# Reading a nanobody interface on molybdopterin synthase

A tyrosine on a β-strand sits at the heart of this site, between a helical surface and a loop rich in charged residues. The target is the catalytic subunit of molybdopterin synthase from Pentapetalae, and the binder is a nanobody. All structures and effects on binding here are computed predictions, not measurements.

Target sequence: MNSEDKTLVEIVDENKQIELAKYINYVSAPQAGAIATFSGTTRDTFEGKTVVELRYEAYVPMAIRNLKSICSSARSSWDLHSIAVAHRVGLVPVGETSVFISVSATHRADALDACKFLIDEL

Starting binder: EVQLVESGGRLVRTGGSLRLSCAASGFTFSRYAMGWFRQAPGKEREVVAAISSGGFITTHASFVKGRFTISRDNAKNTVYLQMNSLKPEDTAVYYCAAIRNLFSPLRDEYDYWGQGTQVTVSS

Backbone model:
Amino acid sequence: MNSEDKTLVEIVDENKQIELAKYINYVSAPQAGAIATFSGTTRDTFEGKTVVELRYEAYVPMAIRNLKSICSSARSSWDLHSIAVAHRVGLVPVGETSVFISVSATHRADALDACKFLIDEL
Amino acid sequence: EVQLVESGGRLVRTGGSLRLSCAASGFTFSRYAMGWFRQAPGKEREVVAAISSGGFITTHASFVKGRFTISRDNAKNTVYLQMNSLKPEDTAVYYCAAIRNLFSPLRDEYDYWGQGTQVTVSS
């Protein structure tokens, strides 16, 4: 598999937490000198006000295609090895991860810049 | 200049339906997640729903219990909130907002806000 094809995009079932190690392991490789990660968690910044339980829903086939398209855009801009993106659906409690991004590259600047791009585009 | 302009708020009876619209300009709409918030008198502004930039991932606050649906039309730079089975407690000013991503739909994460549209639900 060539590097532009090593992309994993998953919509994670509401009955599961996102297993972060899975996505970090997916992007790991001997030739990749850097891994950048981001975990998006729901936080309550308004203590005791609007403790909001959020239900995430996805039209899964199109959500996956859209997320893969965003990953492809990242590859056109930076020299990347692997990308993994997971987005959870269903009820996501405060403090749990709703989205996880992992990106590997030969150089840390590419990994970090692409990770930021992916955070912004999702 | 960024503008988010809400419309469609009005007086409706309990059990009624209403569709809110938010027209966006001044930024690349298709690259932003969009959200609807509401604020009742004397209450804090709270998230109602949010939708990813592509429109295929949505989140709704659990208190709407399937009554409200967020959607978007990127060709028209417009985000919508379909509100069904309205209750008096849904009475509030509804605000449209834009943010670069969906993972944190909290109020203090949004870059741009509209001026709001009043929804009033009578008994």

Numbering is sequential along each chain and follows no antibody scheme. Each variant is compared with its parent, the best design so far.

## 1. I57T and E109D

Binder Ile57, in CDR2, rests against target His87, while Glu109, in CDR3, forms a salt bridge with target Arg43. Predicted verdict: a greatly impaired binder. No reliable pose emerges. Lost hydrophobic surface and a shorter acidic side chain could both contribute.

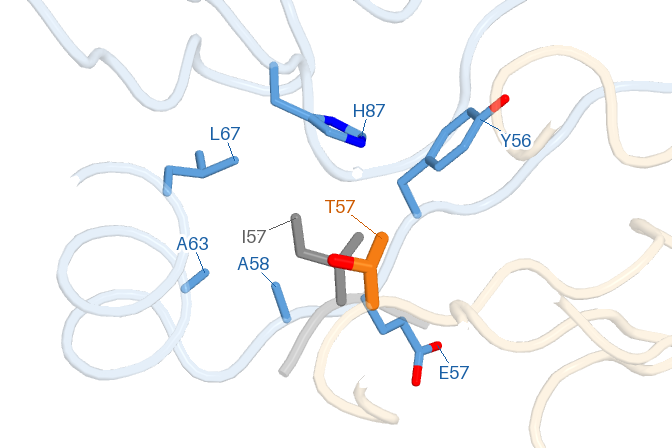
I57T near target Tyr56 and His87, with the old side chain gray, the new one orange and target residues blue. Throughout, dashed lines are the polar contacts of just the one model drawn; a bond that most other predictions lack is treated as absent in the text.

## 2. F56W

Binder Phe56, in CDR2, lies against the target's helical Met62, Ala63 and Asn66, and shares a backbone hydrogen bond with target Tyr59. With F56W, predicted binding worsens. The binder cannot be placed confidently; perhaps the larger ring fits poorly in this parent.

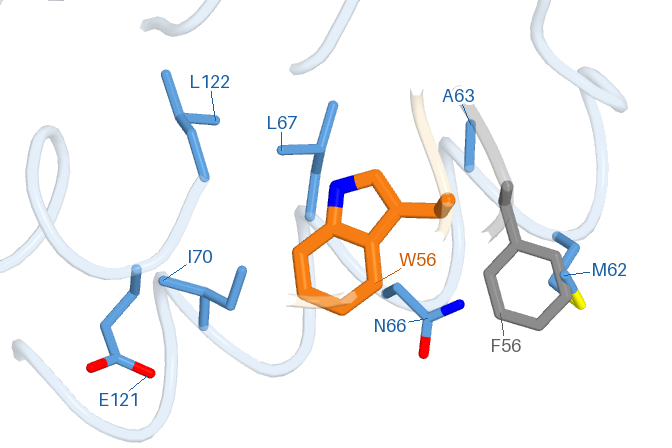
F56W beside target Met62, Ala63 and Asn66.

## 3. R31S, I57L and L106D

Binder Arg31 (CDR1) pairs with target Glu121, Ile57 touches target His87, and Leu106 (CDR3) touches target Arg43. Introduced into the parent, these edits produce a predicted loss in binding. The pose is uncertain. Removing a salt bridge or a nonpolar contact may cost, but no edit is isolated.

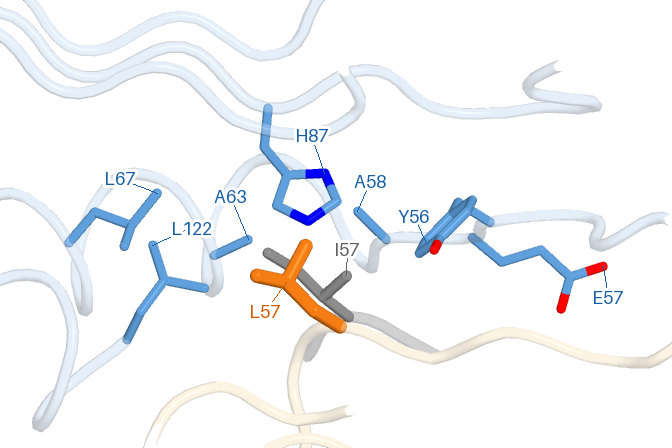
I57L near target Tyr56 and His87.

## 4. T59A

Binder Thr59, in CDR2, contacts target Tyr56 and hydrogen-bonds to the backbone of target Arg55. Predicted verdict: an improved binder. Ala59 gives up that bond but nestles against target Leu54 and Tyr56, suggesting that a small nonpolar group suits this spot. T59A is carried forward.

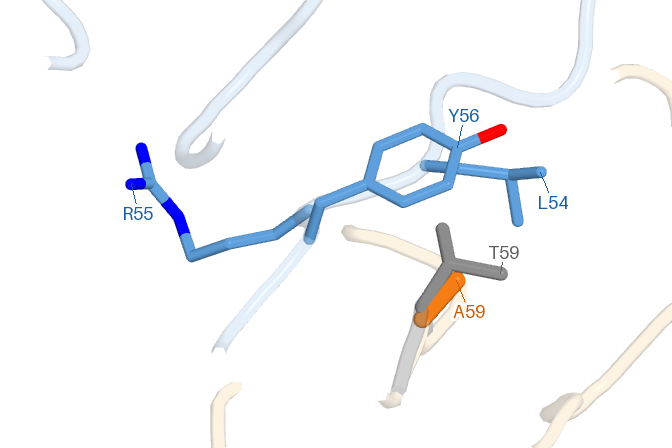
T59A beside target Leu54, Arg55 and Tyr56.

## 5. I57Q and E109W

Binder Ile57 still touches target His87, whereas Glu109 has no consistent partner in this parent. With this pair, computed binding worsens sharply. There is no dependable pose to inspect. Polar glutamine may replace isoleucine poorly, or the bulky tryptophan may disturb CDR3.

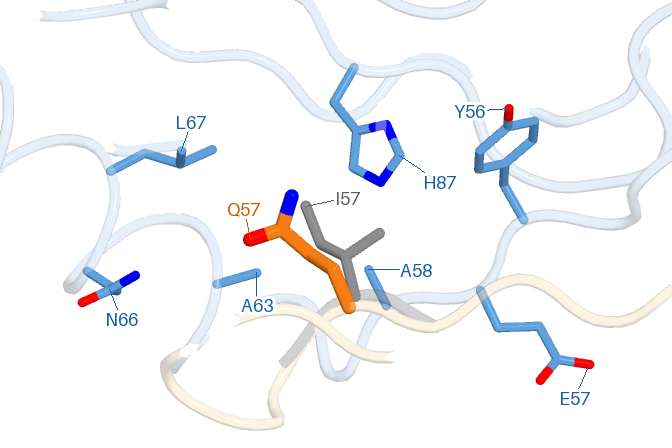
I57Q near target Tyr56, Ala58 and His87.

## 6. A59W

Binder Ala59 sits against target Leu54 and Tyr56. Placed in the parent, A59W produces a large loss in predicted binding. No convincing complex forms in the model. The neighbouring binder backbone pairs with the target strand, which probably leaves room for a methyl group but not an indole.

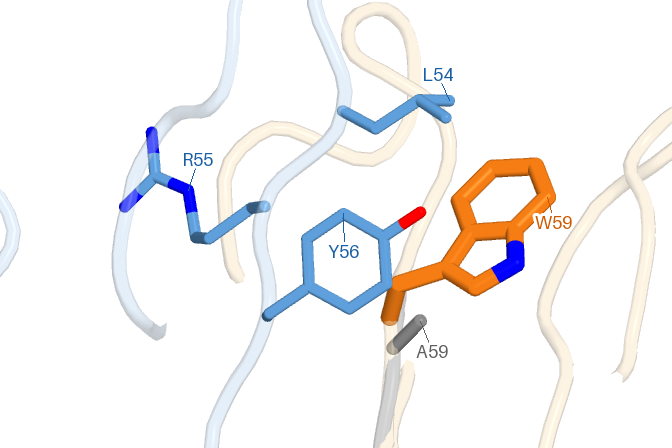
A59W beside target Leu54, Arg55 and Tyr56.

## 7. G54Y and T58W

In the binder's CDR2, Gly54 grazes target Asn66, and Thr58 pairs backbone to backbone with target Glu57. Predicted verdict: a severely impaired binder. The pose is unresolved. Either large ring could crowd the interface, and replacing glycine may also strain the loop.

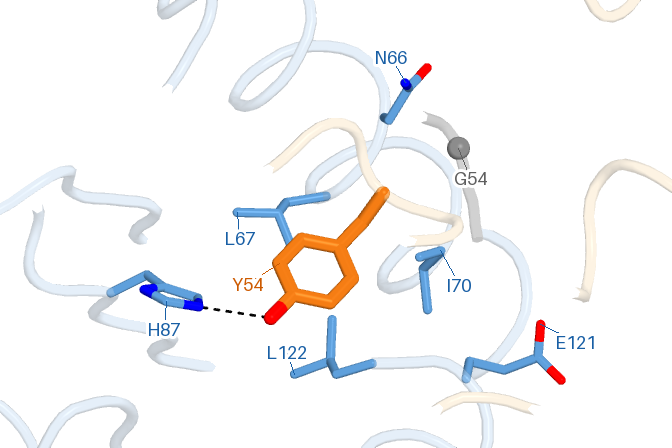
G54Y near target Asn66, Leu67 and Leu122.

## 8. F56W, I57L and L106Y

Binder Phe56 lies on the target helix, Ile57 on target His87, and Leu106 on target Arg43. With these edits together, predicted binding improves, and all three are carried forward.

Binder Trp56 keeps the helix contacts and reaches target Leu67, His87 and Leu122, exchanging the backbone bond with target Tyr59 for a bond to the Leu122 backbone. Binder Leu57 adds contact with target Tyr56. Binder Tyr106 touches target Arg43 and Val51 and hydrogen-bonds to the Arg43 backbone. Nearby CDR3 contacts also rearrange.

Fuller packing plausibly explains the gain. Since F56W alone fares worse in variant 2, its effect seems to depend on its company, which now includes T59A.

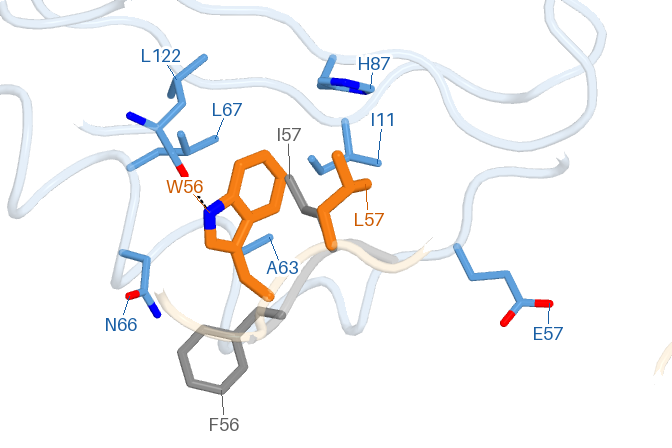
F56W and I57L among target Asn66, Leu67, His87 and Leu122.

## 9. S53F, W56V and T58Y

In the binder's CDR2, Ser53 skims target Glu121 and Leu122, Trp56 spans the helical patch, and Thr58 pairs with the backbone of target Glu57. Introduced into the parent, the edits produce a large predicted loss in binding.

Binder Phe53 and Tyr58 both add packing, but Val56 no longer reaches target Leu67, His87 or Leu122. Binder Arg100 also loses its bonds to target Asp120 and Glu121. These losses apparently outweigh the added contacts.

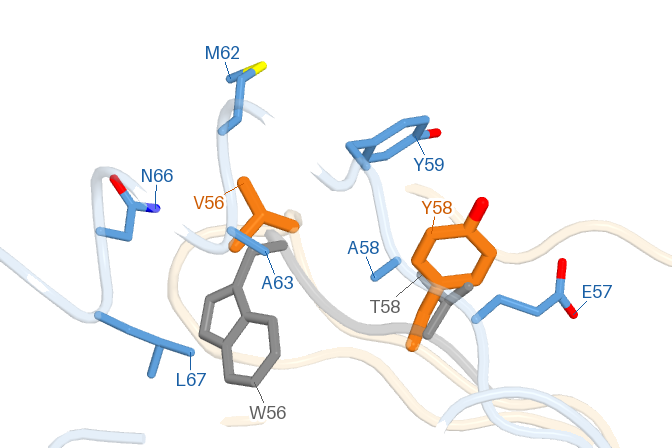
W56V and T58Y near target Glu57, Tyr59, Met62 and Asn66.

## 10. G55E and N101S

Binder Gly55 (CDR2) only brushes target Met62, and Asn101 (CDR3) only brushes target Ile119 and Asp120. Predicted verdict: an improved binder, so both edits are kept.

Binder Ser101 hydrogen-bonds to target Asp120 and the Ile119 backbone, while binder Leu102 gains packing and a backbone bond with Ile119. The smaller serine may let the loop settle closer. Binder Glu55 remains peripheral, although its contribution cannot be separated.

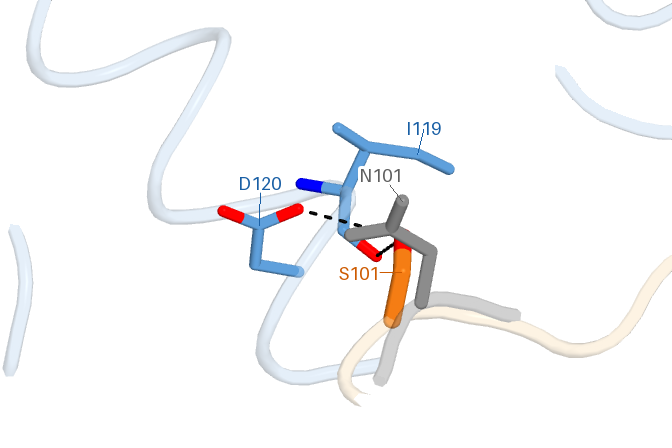
N101S beside target Ile119 and Asp120.

## 11. L57Y

Binder Leu57 rests against target Tyr56 and His87. With L57Y, modelled binding worsens. The tyrosine keeps both contacts, touches target Ala58 and bonds to the backbone of target Arg88. However, binder Trp56 loses its bond to target Leu122, and binder Ser101 its bond to target Asp120. Accommodating the ring may displace its neighbours.

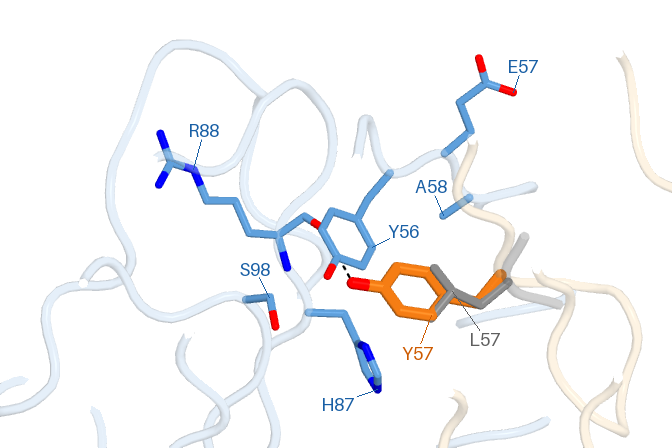
L57Y near target Tyr56, Ala58, His87 and Arg88.

## 12. R107Y

Binder Arg107, in CDR3, leans on target Phe46 and forms a salt bridge with target Glu47. In the parent, R107Y produces essentially no change in predicted binding and is not kept. The tyrosine has no steady target contact, suggesting that the arginine's interactions contribute little overall, as is common for salt bridges exposed to water.

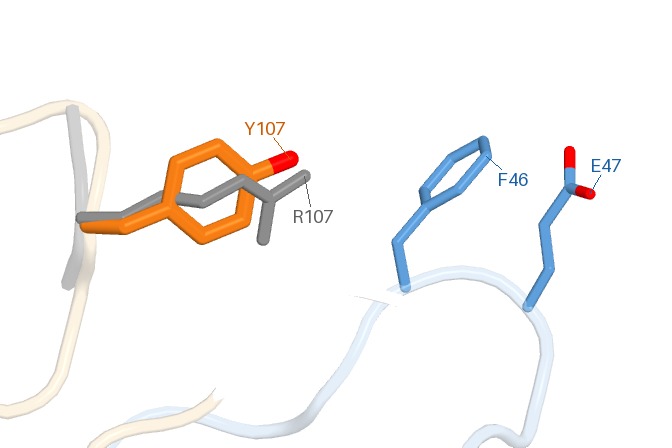
R107Y near target Phe46 and Glu47.

## 13. R31F and Y106R

Binder Arg31 pairs with target Glu121, while Tyr106 engages target Arg43, Phe46 and Val51. Predicted verdict: an impaired binder. Binder Phe31 finds no lasting partner, and Arg106 brings positive charge close to target Arg43. Repulsion and the missing salt bridge are both plausible causes, and binder positions 100 to 102 lose contacts too.

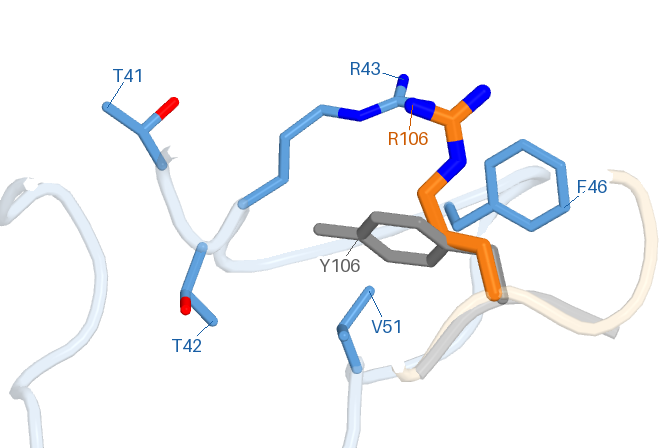
Y106R near target Arg43, Phe46 and Val51.

## 14. L57G and R100L

Binder Leu57 contacts target Tyr56 and His87. Binder Arg100, in CDR3, bonds to the backbone of target Asp120 and forms a salt bridge with target Glu121. With both replaced, predicted binding falls steeply.

The new residues make only glancing contacts, and binder Trp56 and Ser101 lose hydrogen bonds to the target's C-terminal residues. Removing packing and charge pairing together probably loosens both loops.

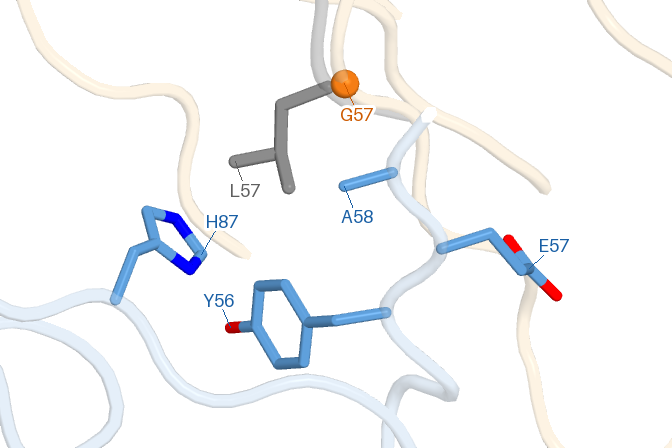
L57G near target Tyr56, Glu57, Ala58 and His87.

## 15. W56R, A59R and D108N

Binder Trp56 covers the helical patch, Ala59 meets target Leu54 and Tyr56, and Asp108 (CDR3) touches target Phe46. Introduced into the parent, these edits produce a large loss in expected binding. No trustworthy pose results. Long, charged arginines probably suit neither largely nonpolar spot, while the effect of D108N is unknown.

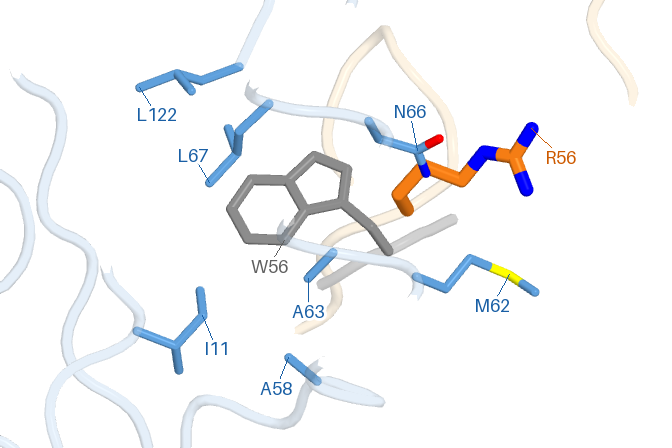
W56R near target Ile11, Met62, Leu67 and Leu122.

## 16. L57I and Y106L

Binder Leu57 contacts target Tyr56 and His87, and Tyr106 contacts target Arg43, Phe46 and Val51. Both edits restore starting residues. Predicted verdict: an impaired binder.

Binder Ile57 keeps the same partners, but Leu106 loses the packing and hydrogen bond with target Arg43. Binder Leu102 also loses its backbone bond with target Ile119. The missing tyrosine hydroxyl is a plausible cause, though the branching at position 57 may matter too.

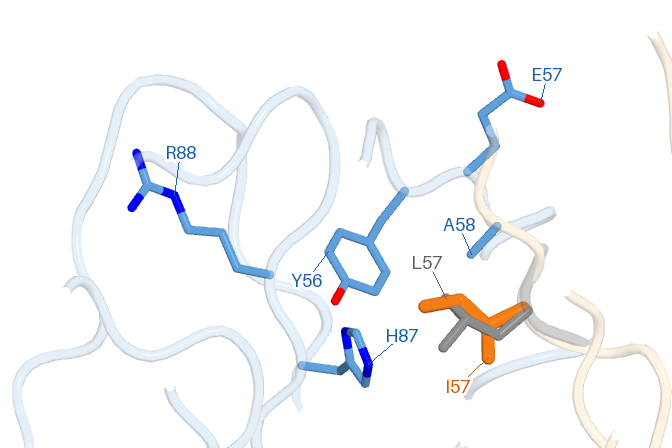
L57I near target Tyr56 and His87.

## What this target wants from a binder

The best design is variant 10, which carries G55E, F56W, I57L, T59A, N101S and L106Y. It is predicted to bind far better than the start, with a confidently modelled interface.

Final binder: EVQLVESGGRLVRTGGSLRLSCAASGFTFSRYAMGWFRQAPGKEREVVAAISSGEWLTAHASFVKGRFTISRDNAKNTVYLQMNSLKPEDTAVYYCAAIRSLFSPYRDEYDYWGQGTQVTVSS

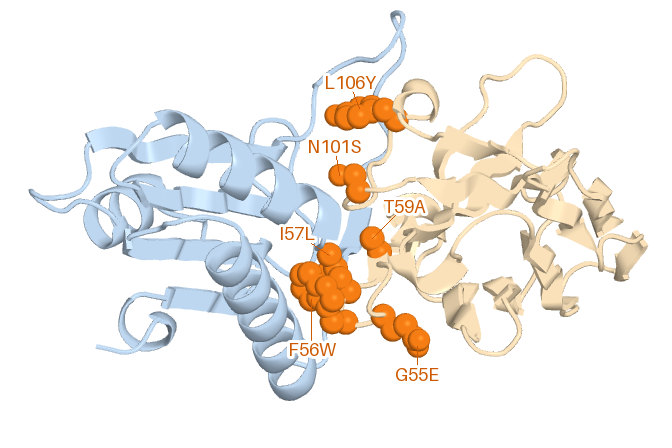
The final complex, with the target pale blue, the binder pale orange and side chains that differ from the start as orange spheres.

The predictions favor a binder that pairs its backbone with the target strand through positions 58, 60 and 62, with nonpolar side chains of the proper size alongside. Binder position 59 gives the clearest case: alanine outranks both threonine and tryptophan against target Leu54 and Tyr56. At binder position 57, leucine outranks tyrosine. Tryptophan at 56 covers the target's helical patch, but is favored only in combination, here with binder Leu57, Ala59 and Tyr106.

At the target's C-terminal end, the favored design offers Arg31 and Arg100 to target Glu121, a small hydrogen-bonding serine at 101, and a nonpolar leucine at 102. Across the site, binder Tyr106 supplies both packing and a hydrogen bond at target Arg43, while position 107 tolerates arginine or tyrosine.

The predictions argue against bulk at binder position 59. Less directly, because the edits come in groups, they disfavor valine or arginine at 56, glycine or polar residues at 57, large rings at 58, and either charge at 106. They also favor judging the whole interface, since a new local contact can come at the cost of others nearby.